Researcher: The target is the toxin Doc from Bacillota: MKRLTRHQVLRLHTMLINETGGCYGLRDEGLLDSALNAPFQSFDGEDLYQTVPAKAARLGFSLINNHAFIDGNKRIGILVMLTFLEMNGFTPDCTDDELIQLGLQLAAGQMDDRQLLDWIIDHV

The starting binder is a nanobody, numbered sequentially along its chain: QVQLQESGGGLVQPGGSLRLSCAASGSSITNYIMGWYRQDPGKGRELVALIDSDGNSLYAGSVKGRFTISRDNAKNTVYLEMSSLKPEDTAVYYCNAMRISRDDPLRRFWGQGTQVTVSS

Predicted complex (target, then binder):
């Protein structure tokens, strides 16, 4: 299973801020590490998130909601989630409006990672 | 809406070089993060390289030092210069355009792909 490294995520965030404006940098390194590791957690030798879509949902949710970056947490969460899916053979098909609504719902706390998983499954 | 067309693929020997081009139409790529991905049959697309509007680049570890992404905004074109090619680089290569703004979501556009085959 292919995954983005911490370094790649930080570089993507820098590129994102370069394009959108806002403040570079992390608010909390521990919150970033928590978000990046959460999809790959296991219990009693069993992965908590067993499929690529389930891992992607947890990854996107945790990046958006942990607020590890000063700016761009919504955008980096969606970018990393979509990139992770594509690296692992899933190419989501959705409109710009659907992505806008997804980002708004996640940022407002209106969607959890299980609902995000359902969204991913419906669009791949 | 941007439309992307890749070209420059082909058959090349190990150790050889190729230059891929991605011509964009419909919109200027000036405000896009541009990229190259590659895909083996039956597998997911692998990120190869990204380049932002300022020319900053990111490479996959497997191609760093061998591939160079560049952009020519005046020609509305992105390039991937590939050297020291290996059989493992055999794939369909896709151009990608990403538009990100402060107030709207990520928008992503894909080309049709161009085949690169590295074989003796």
């Amino acid at each position: 299973m292919k995954r983005l490294t911490r370094h790649q995520v930080l570089r993507l965030h820098t590129m994102l801020i370069n394009e959108t404006g806002g403040c570079y940098g992390l608010r909390d390194e521990g919150l970033l590490d928590s978000a990046l590791n959460a999809p790959f957690q296991s219990f009693d030798g069993e992965d908590l998130y067993q499929t690529v879509p389930a891992k992607a949902a947890r990854l996107g949710f945790s990046l958006i909601n942990n607020h590890a970056f000063i700016d761009g947490n919504k955008r980096i969460g969606i970018l990393v989630m979509l990139t992770f899916l594509e690296m692992n053979g899933f190419t989501p098909d959705c409109t710009d409006d659907e992505l806008i609504q997804l980002g708004l719902q996640l940022a407002a706390g209106q969607m959890d990672d299980r609902q995000l998983l359902d969204w991913i499954i419906d669009h791949v | 809406q941007v439309q992307l067309q890749e070209s420059g693929g082909g058959l090349v020997q190990p150790g050889g070089s190729l230059r891929l081009s991605c011509a964009a139409s419909g919109s200027s790529i000036t405000n896009y993060i541009m990229g190259w991905y590659r895909q083996d049959p039956g597998k997911g697309r692998e990120l190869v390289a990204l380049i932002d509007s300022d020319g900053n680049s990111l490479y996959a570890g497997s191609v760093k030092g061998r591939f160079t992404i560049s952009r020519d905004n005046a020609k509305n074109t992105v390039y991937l210069e590939m050297s020291s090619l290996k059989p493992e680089d055999t794939a369909v290569y896709y151009c990608n355009a990403m538009r990100i703004s402060r107030d709207d979501p990520l928008r992503r556009f894909w080309g049709q792909g161009t085949q690169v085959t590295v074989s003796s």

Where do they meet?

Modeller: On a mostly helical face of Doc. The nanobody's CDR1 and CDR2 loops sit around target Met15 and Glu19, while CDR3 reaches target Arg75, Leu79 and Glu86. All structures and outcomes here are computed predictions, not assay measurements.

Researcher: What does the binder mutation Tyr59Glu do?

Modeller: It scores level with the starting design. Either side chain at this CDR2 position only grazes target Gln8, suggesting a peripheral role.

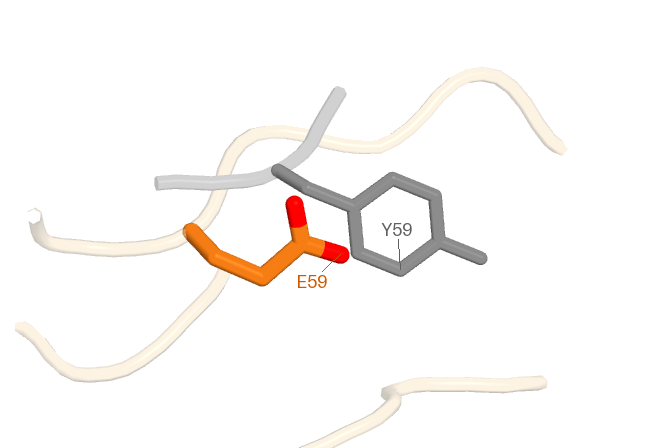
Tyr59Glu, old side chain gray and new orange, with no target residue (blue elsewhere) close enough to draw. Here and below, any dashes link polar atoms that lie close in one sampled model; the text follows the consensus of the predictions, so the two can differ.

Researcher: And Leu58Ile/Ser101Trp/Arg108Trp?

Modeller: That scores far below the parent sequence, our running best. Binder Leu58 originally rests against target Gln8 and Leu12, and Arg108 forms a salt bridge with target Glu86. Tryptophan cannot keep that bridge, but no reliable complex emerges, so the cause is uncertain.

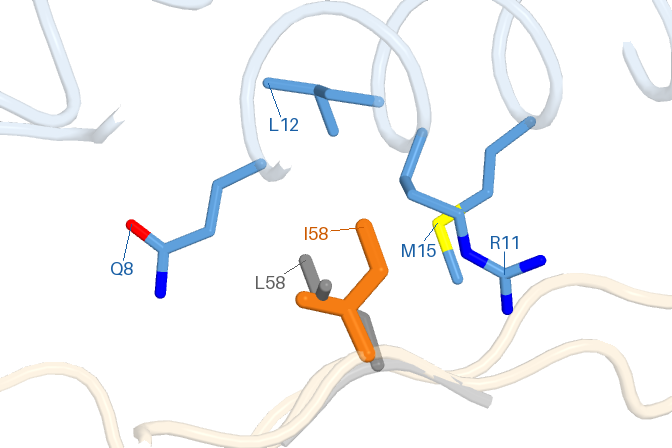
Leu58Ile beside target Gln8, Arg11, Leu12 and Met15.

Researcher: How about Ser57Ala/Leu58Arg/Ile100Arg?

Modeller: It falls far below the parent sequence and cannot be docked convincingly. Arginines replace hydrophobic side chains lying against target Leu12 and Thr20. Burying their charges may be costly, though no mutation is isolated.

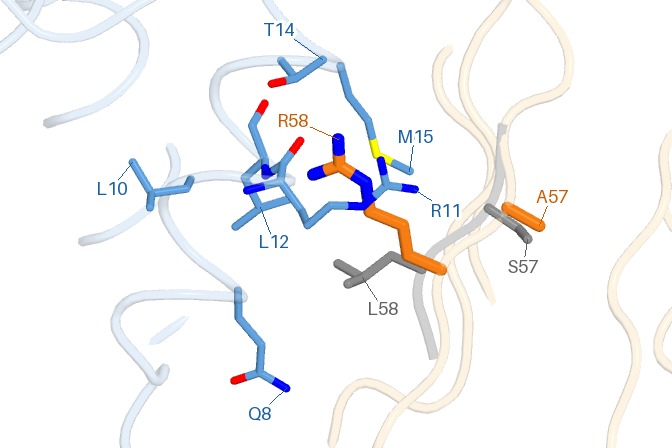
Leu58Arg and Ser57Ala near target Gln8, Arg11, Leu12 and Met15.

Researcher: What about Ser53Lys/Ser57Lys/Leu58Ile?

Modeller: The design ties with the parent sequence, which stays. Binder Lys53 leans on target Glu19 but loses serine's hydrogen bonds to it. Lys57 keeps a backbone hydrogen bond to target Arg11, and Ile58 meets target Arg11, Leu12 and Met15, so isoleucine can be accommodated there.

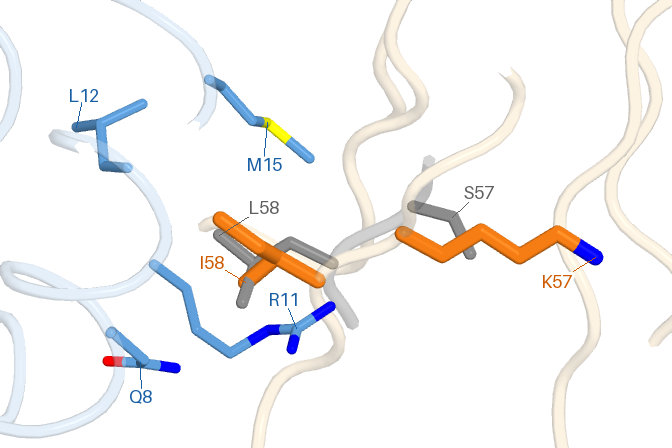
Leu58Ile and Ser57Lys with target Gln8, Arg11, Leu12 and Met15.

Researcher: And Ile33Thr, in CDR1?

Modeller: It scores far below the parent sequence. Isoleucine lies against target Met15 and Glu19, whereas threonine leaves the binder's placement uncertain. A smaller, polar side chain probably sacrifices important hydrophobic contact.

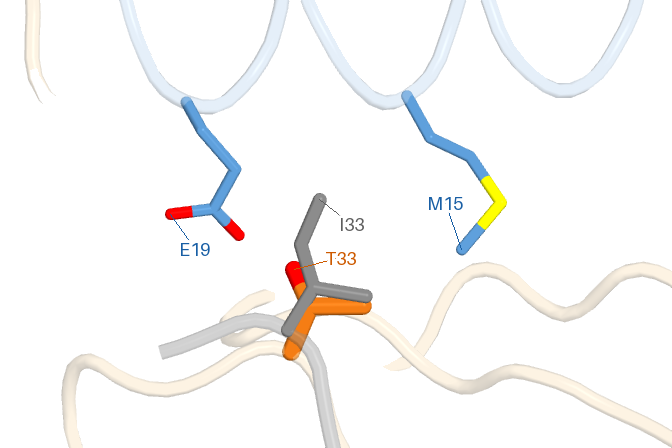
Ile33Thr beside target Met15 and Glu19.

Researcher: What happens with Tyr59Gln?

Modeller: Essentially no change, and it is not kept. Glutamine also just brushes target Gln8, again suggesting this position contributes little.

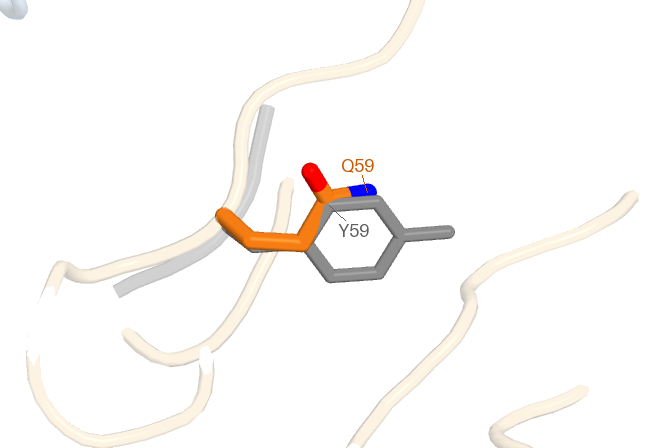
Tyr59Gln, with no target residue close enough to draw.

Researcher: And Asp52Ala/Pro105Arg?

Modeller: That scores far above the parent sequence and replaces it. In CDR2, Ala52 gives up a hydrogen bond to target Asn18, keeps contact with target Met15 and adds Glu19. In CDR3, Arg105 only skims target Ile100 and Leu104, where proline pressed on the former. The binder shifts, bringing its Ile33 onto target Leu79 and its Arg45 onto target Thr91. Removing a negative charge near target Glu19 may help, but the two mutations' effects cannot be separated.

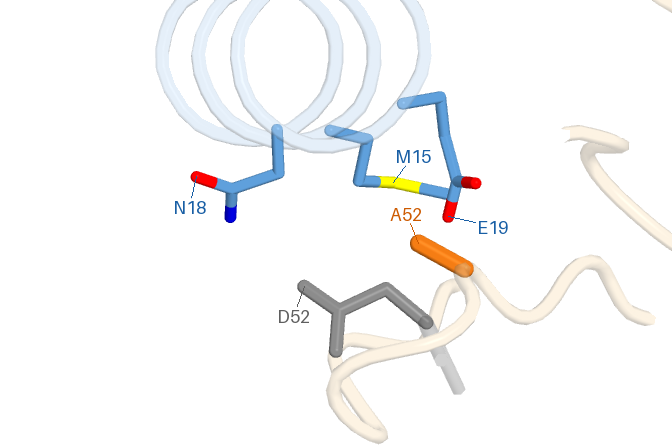
Asp52Ala among target Met15, Asn18 and Glu19.

Researcher: How does Asn56Asp fare?

Modeller: Far below the new parent sequence. This CDR2 residue stays against target Met15 and gains a salt bridge with target Arg11, while binder Met98 replaces Ile33 against target Leu79. These contacts do not readily explain the drop; stripping water from the new charge might cost more than the bridge returns.

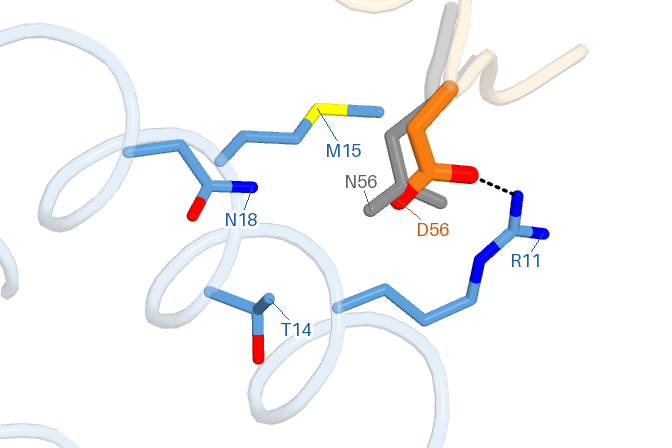
Asn56Asp near target Arg11, Thr14, Met15 and Asn18.

Researcher: And Tyr32Phe/Asp54Lys?

Modeller: The pair lands far below the parent sequence. Beforehand, binder Tyr32 lightly touches target Glu19, and Asp54 hydrogen-bonds to target Asn18. Afterwards there is no dependable structure to show whether the lost hydroxyl or the reversed charge matters.

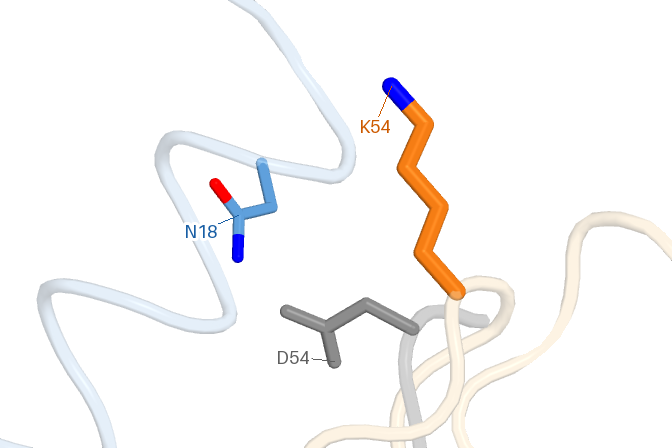
Asp54Lys beside target Asn18.

Researcher: What does Ile33Phe give?

Modeller: A tie, so isoleucine stays. The ring retains target Met15, Glu19 and Leu79 and adds Leu16, while binder Ile100 loses a backbone hydrogen bond to target Thr20. Given the threonine result, hydrophobicity seems to matter more than exact shape.

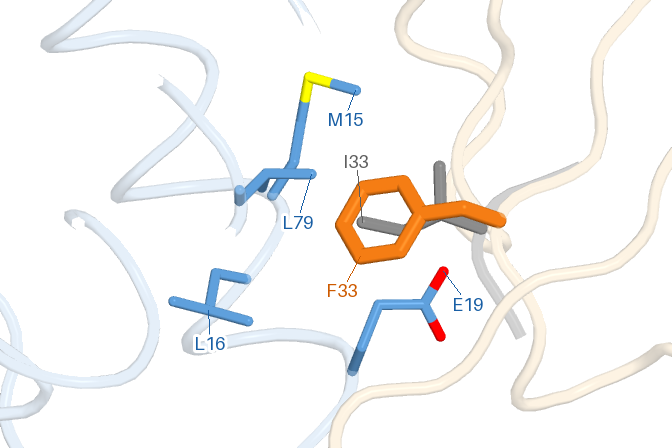
Ile33Phe among target Met15, Leu16, Glu19 and Leu79.

Researcher: And Asp104Gly, in CDR3?

Modeller: It scores above the parent sequence and is carried forward. Aspartate sits against target Ala107, whereas glycine only grazes that residue and target Ile78, Gly103 and Leu104. Shedding charge and bulk may suit this nonpolar patch.

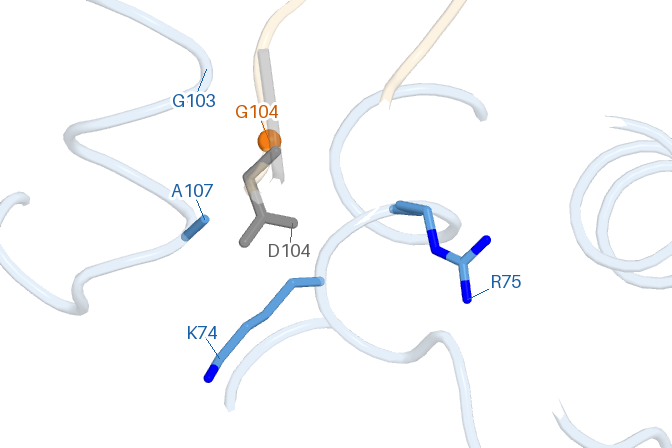
Asp104Gly near target Lys74, Arg75, Gly103 and Ala107.

Researcher: What about Gly104Leu at that same position?

Modeller: Leucine scores below glycine, which stays. It touches more of the target, including Lys74, Arg75, Ile78 and Ala107, but binder Arg105 loses target Leu104 and binder Leu106 loses target Leu82. Bulk here may displace the neighbouring loop residues.

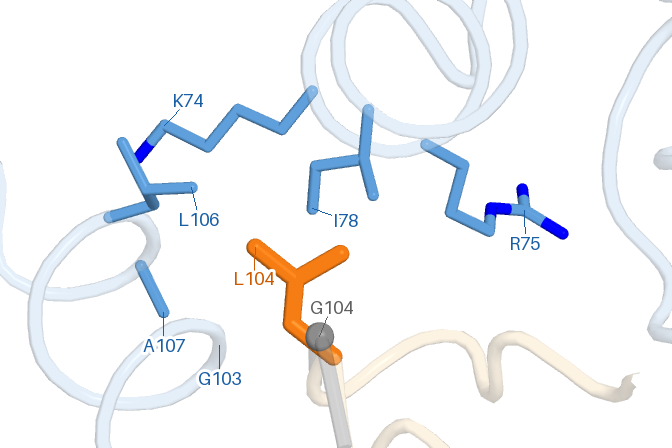
Gly104Leu with target Lys74, Arg75, Ile78 and Ala107.

Researcher: And Asn56Trp/Arg105Ile?

Modeller: It roughly matches the parent sequence and is not adopted. Binder Trp56 trades target Met15 for Leu12, and Ile105 keeps target Ile100 but releases Leu104. Hydrogen bonds to target Arg11 and Asn18 disappear, perhaps offset by binder Ile33 regaining target Met15 and Leu79.

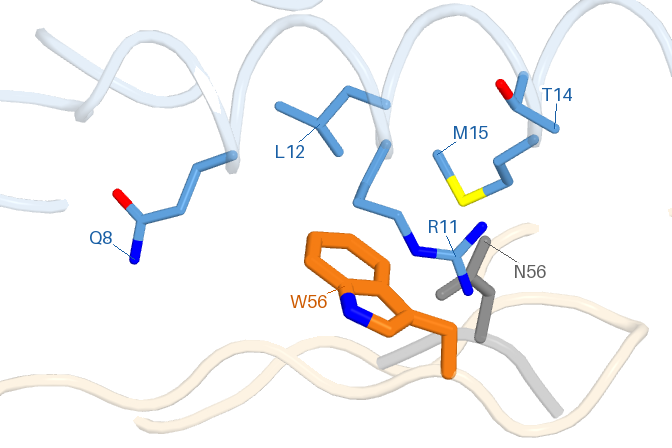
Asn56Trp near target Arg11, Leu12 and Met15.

Researcher: How about Asn31Gly/Met98Leu/Ser101Pro?

Modeller: Scoring above the parent sequence, this design takes its place. Gly31 in CDR1 gains a backbone hydrogen bond to target Glu19. In CDR3, Leu98 eases away from target Leu79, which binder Ile33 now contacts, and Pro101, like serine, hardly reaches target Thr20 and Arg75. Glycine may let one loop adjust while proline stiffens the other, but the credit belongs to the set.

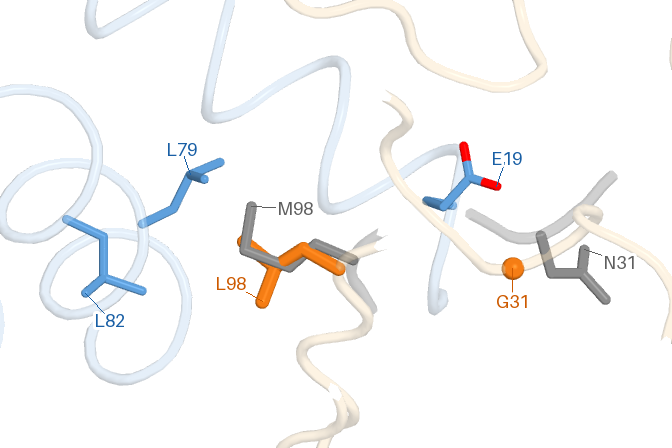
Met98Leu and Asn31Gly with target Glu19, Leu79 and Leu82.

Researcher: And Tyr32Trp/Ile100Glu/Arg108Lys?

Modeller: That drops far below the parent sequence, with no trustworthy placement. In the parent sequence, binder Ile100 nestles among target Leu16, Arg75, Ile78 and Leu79, a largely hydrophobic setting likely to disfavor glutamate. The other mutations could also disturb Tyr32's backbone hydrogen bond to target Glu19 and Arg108's bridge to target Glu86.

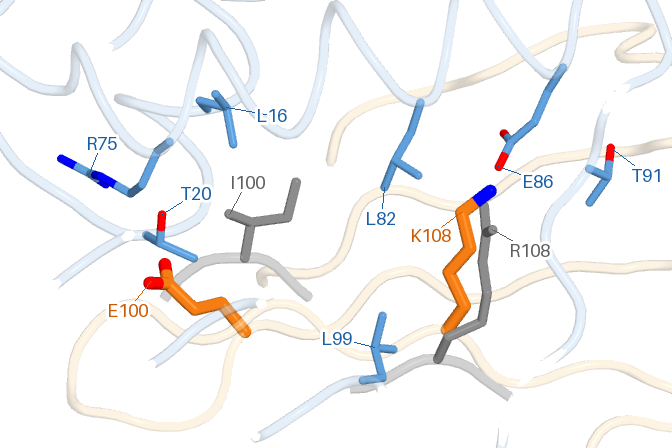
Ile100Glu and Arg108Lys near target Leu16, Thr20, Arg75 and Glu86.

Researcher: What does Asp54Arg do?

Modeller: It scores on a par with the parent sequence, so aspartate stays. Both residues touch and hydrogen-bond to target Asn18. Charge reversal alone therefore seems unlikely to explain the Tyr32Phe/Asp54Lys result.

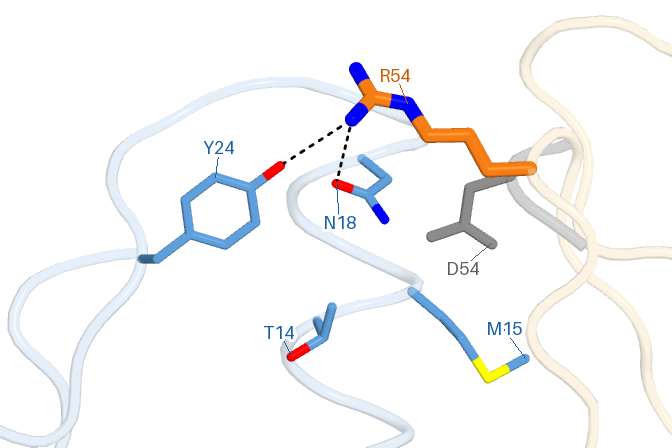
Asp54Arg beside target Thr14, Met15, Asn18 and Tyr24.

Researcher: And Leu50Phe/Arg99His?

Modeller: It comes out about even and is not kept. Phe50 in CDR2 settles against target Leu12, Met15 and Thr83, which leucine scarcely reaches, while His99 in CDR3 loosens contact with target Thr20. The effects may cancel.

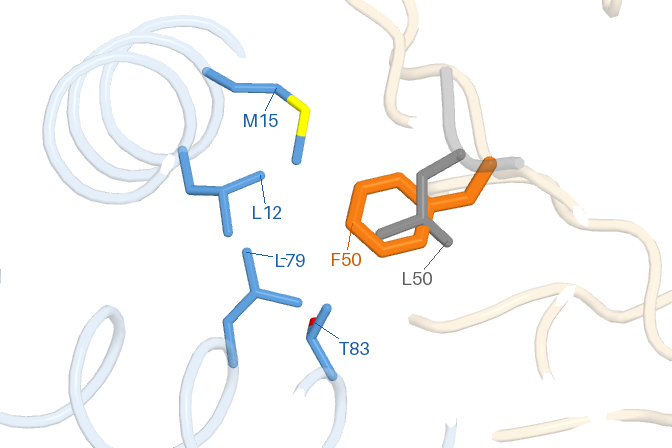
Leu50Phe among target Leu12, Met15, Leu79 and Thr83.

Researcher: Which design is best overall?

Modeller: Asn31Gly/Asp52Ala/Met98Leu/Ser101Pro/Asp104Gly/Pro105Arg, which scores far above the start and has a confidently predicted interface: QVQLQESGGGLVQPGGSLRLSCAASGSSITGYIMGWYRQDPGKGRELVALIASDGNSLYAGSVKGRFTISRDNAKNTVYLEMSSLKPEDTAVYYCNALRIPRDGRLRRFWGQGTQVTVSS

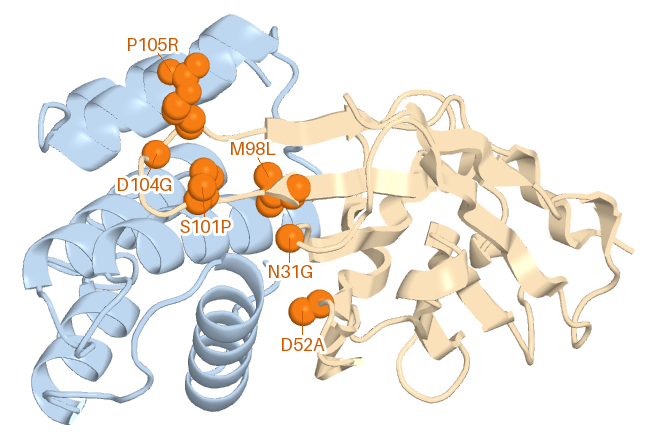
The final complex, target pale blue and binder pale orange, with mutated side chains as orange spheres.

Researcher: So what does this target want from a binder?

Modeller: The predictions favor hydrophobic side chains against its helices: isoleucine or phenylalanine at binder position 33 by target Leu79, Leu58 by target Leu12, and binder Ile100 and Leu106 by target Ile78. Polar contacts surround these. Binder Gly31, Tyr32 and Ser53 hydrogen-bond to target Glu19, position 54 bonds to target Asn18 with either aspartate or arginine, and Tyr37, Leu47 and Arg108 engage target Glu86.

They also favor glycine at binder position 104 and, together with Arg105, alanine at 52, while position 59 is tolerant. They disfavor threonine at 33, aspartate at 56 and bulk at 104, and possibly charge at 100, which appears only alongside other mutations. Extra contact, even a new salt bridge, does not by itself improve predicted binding.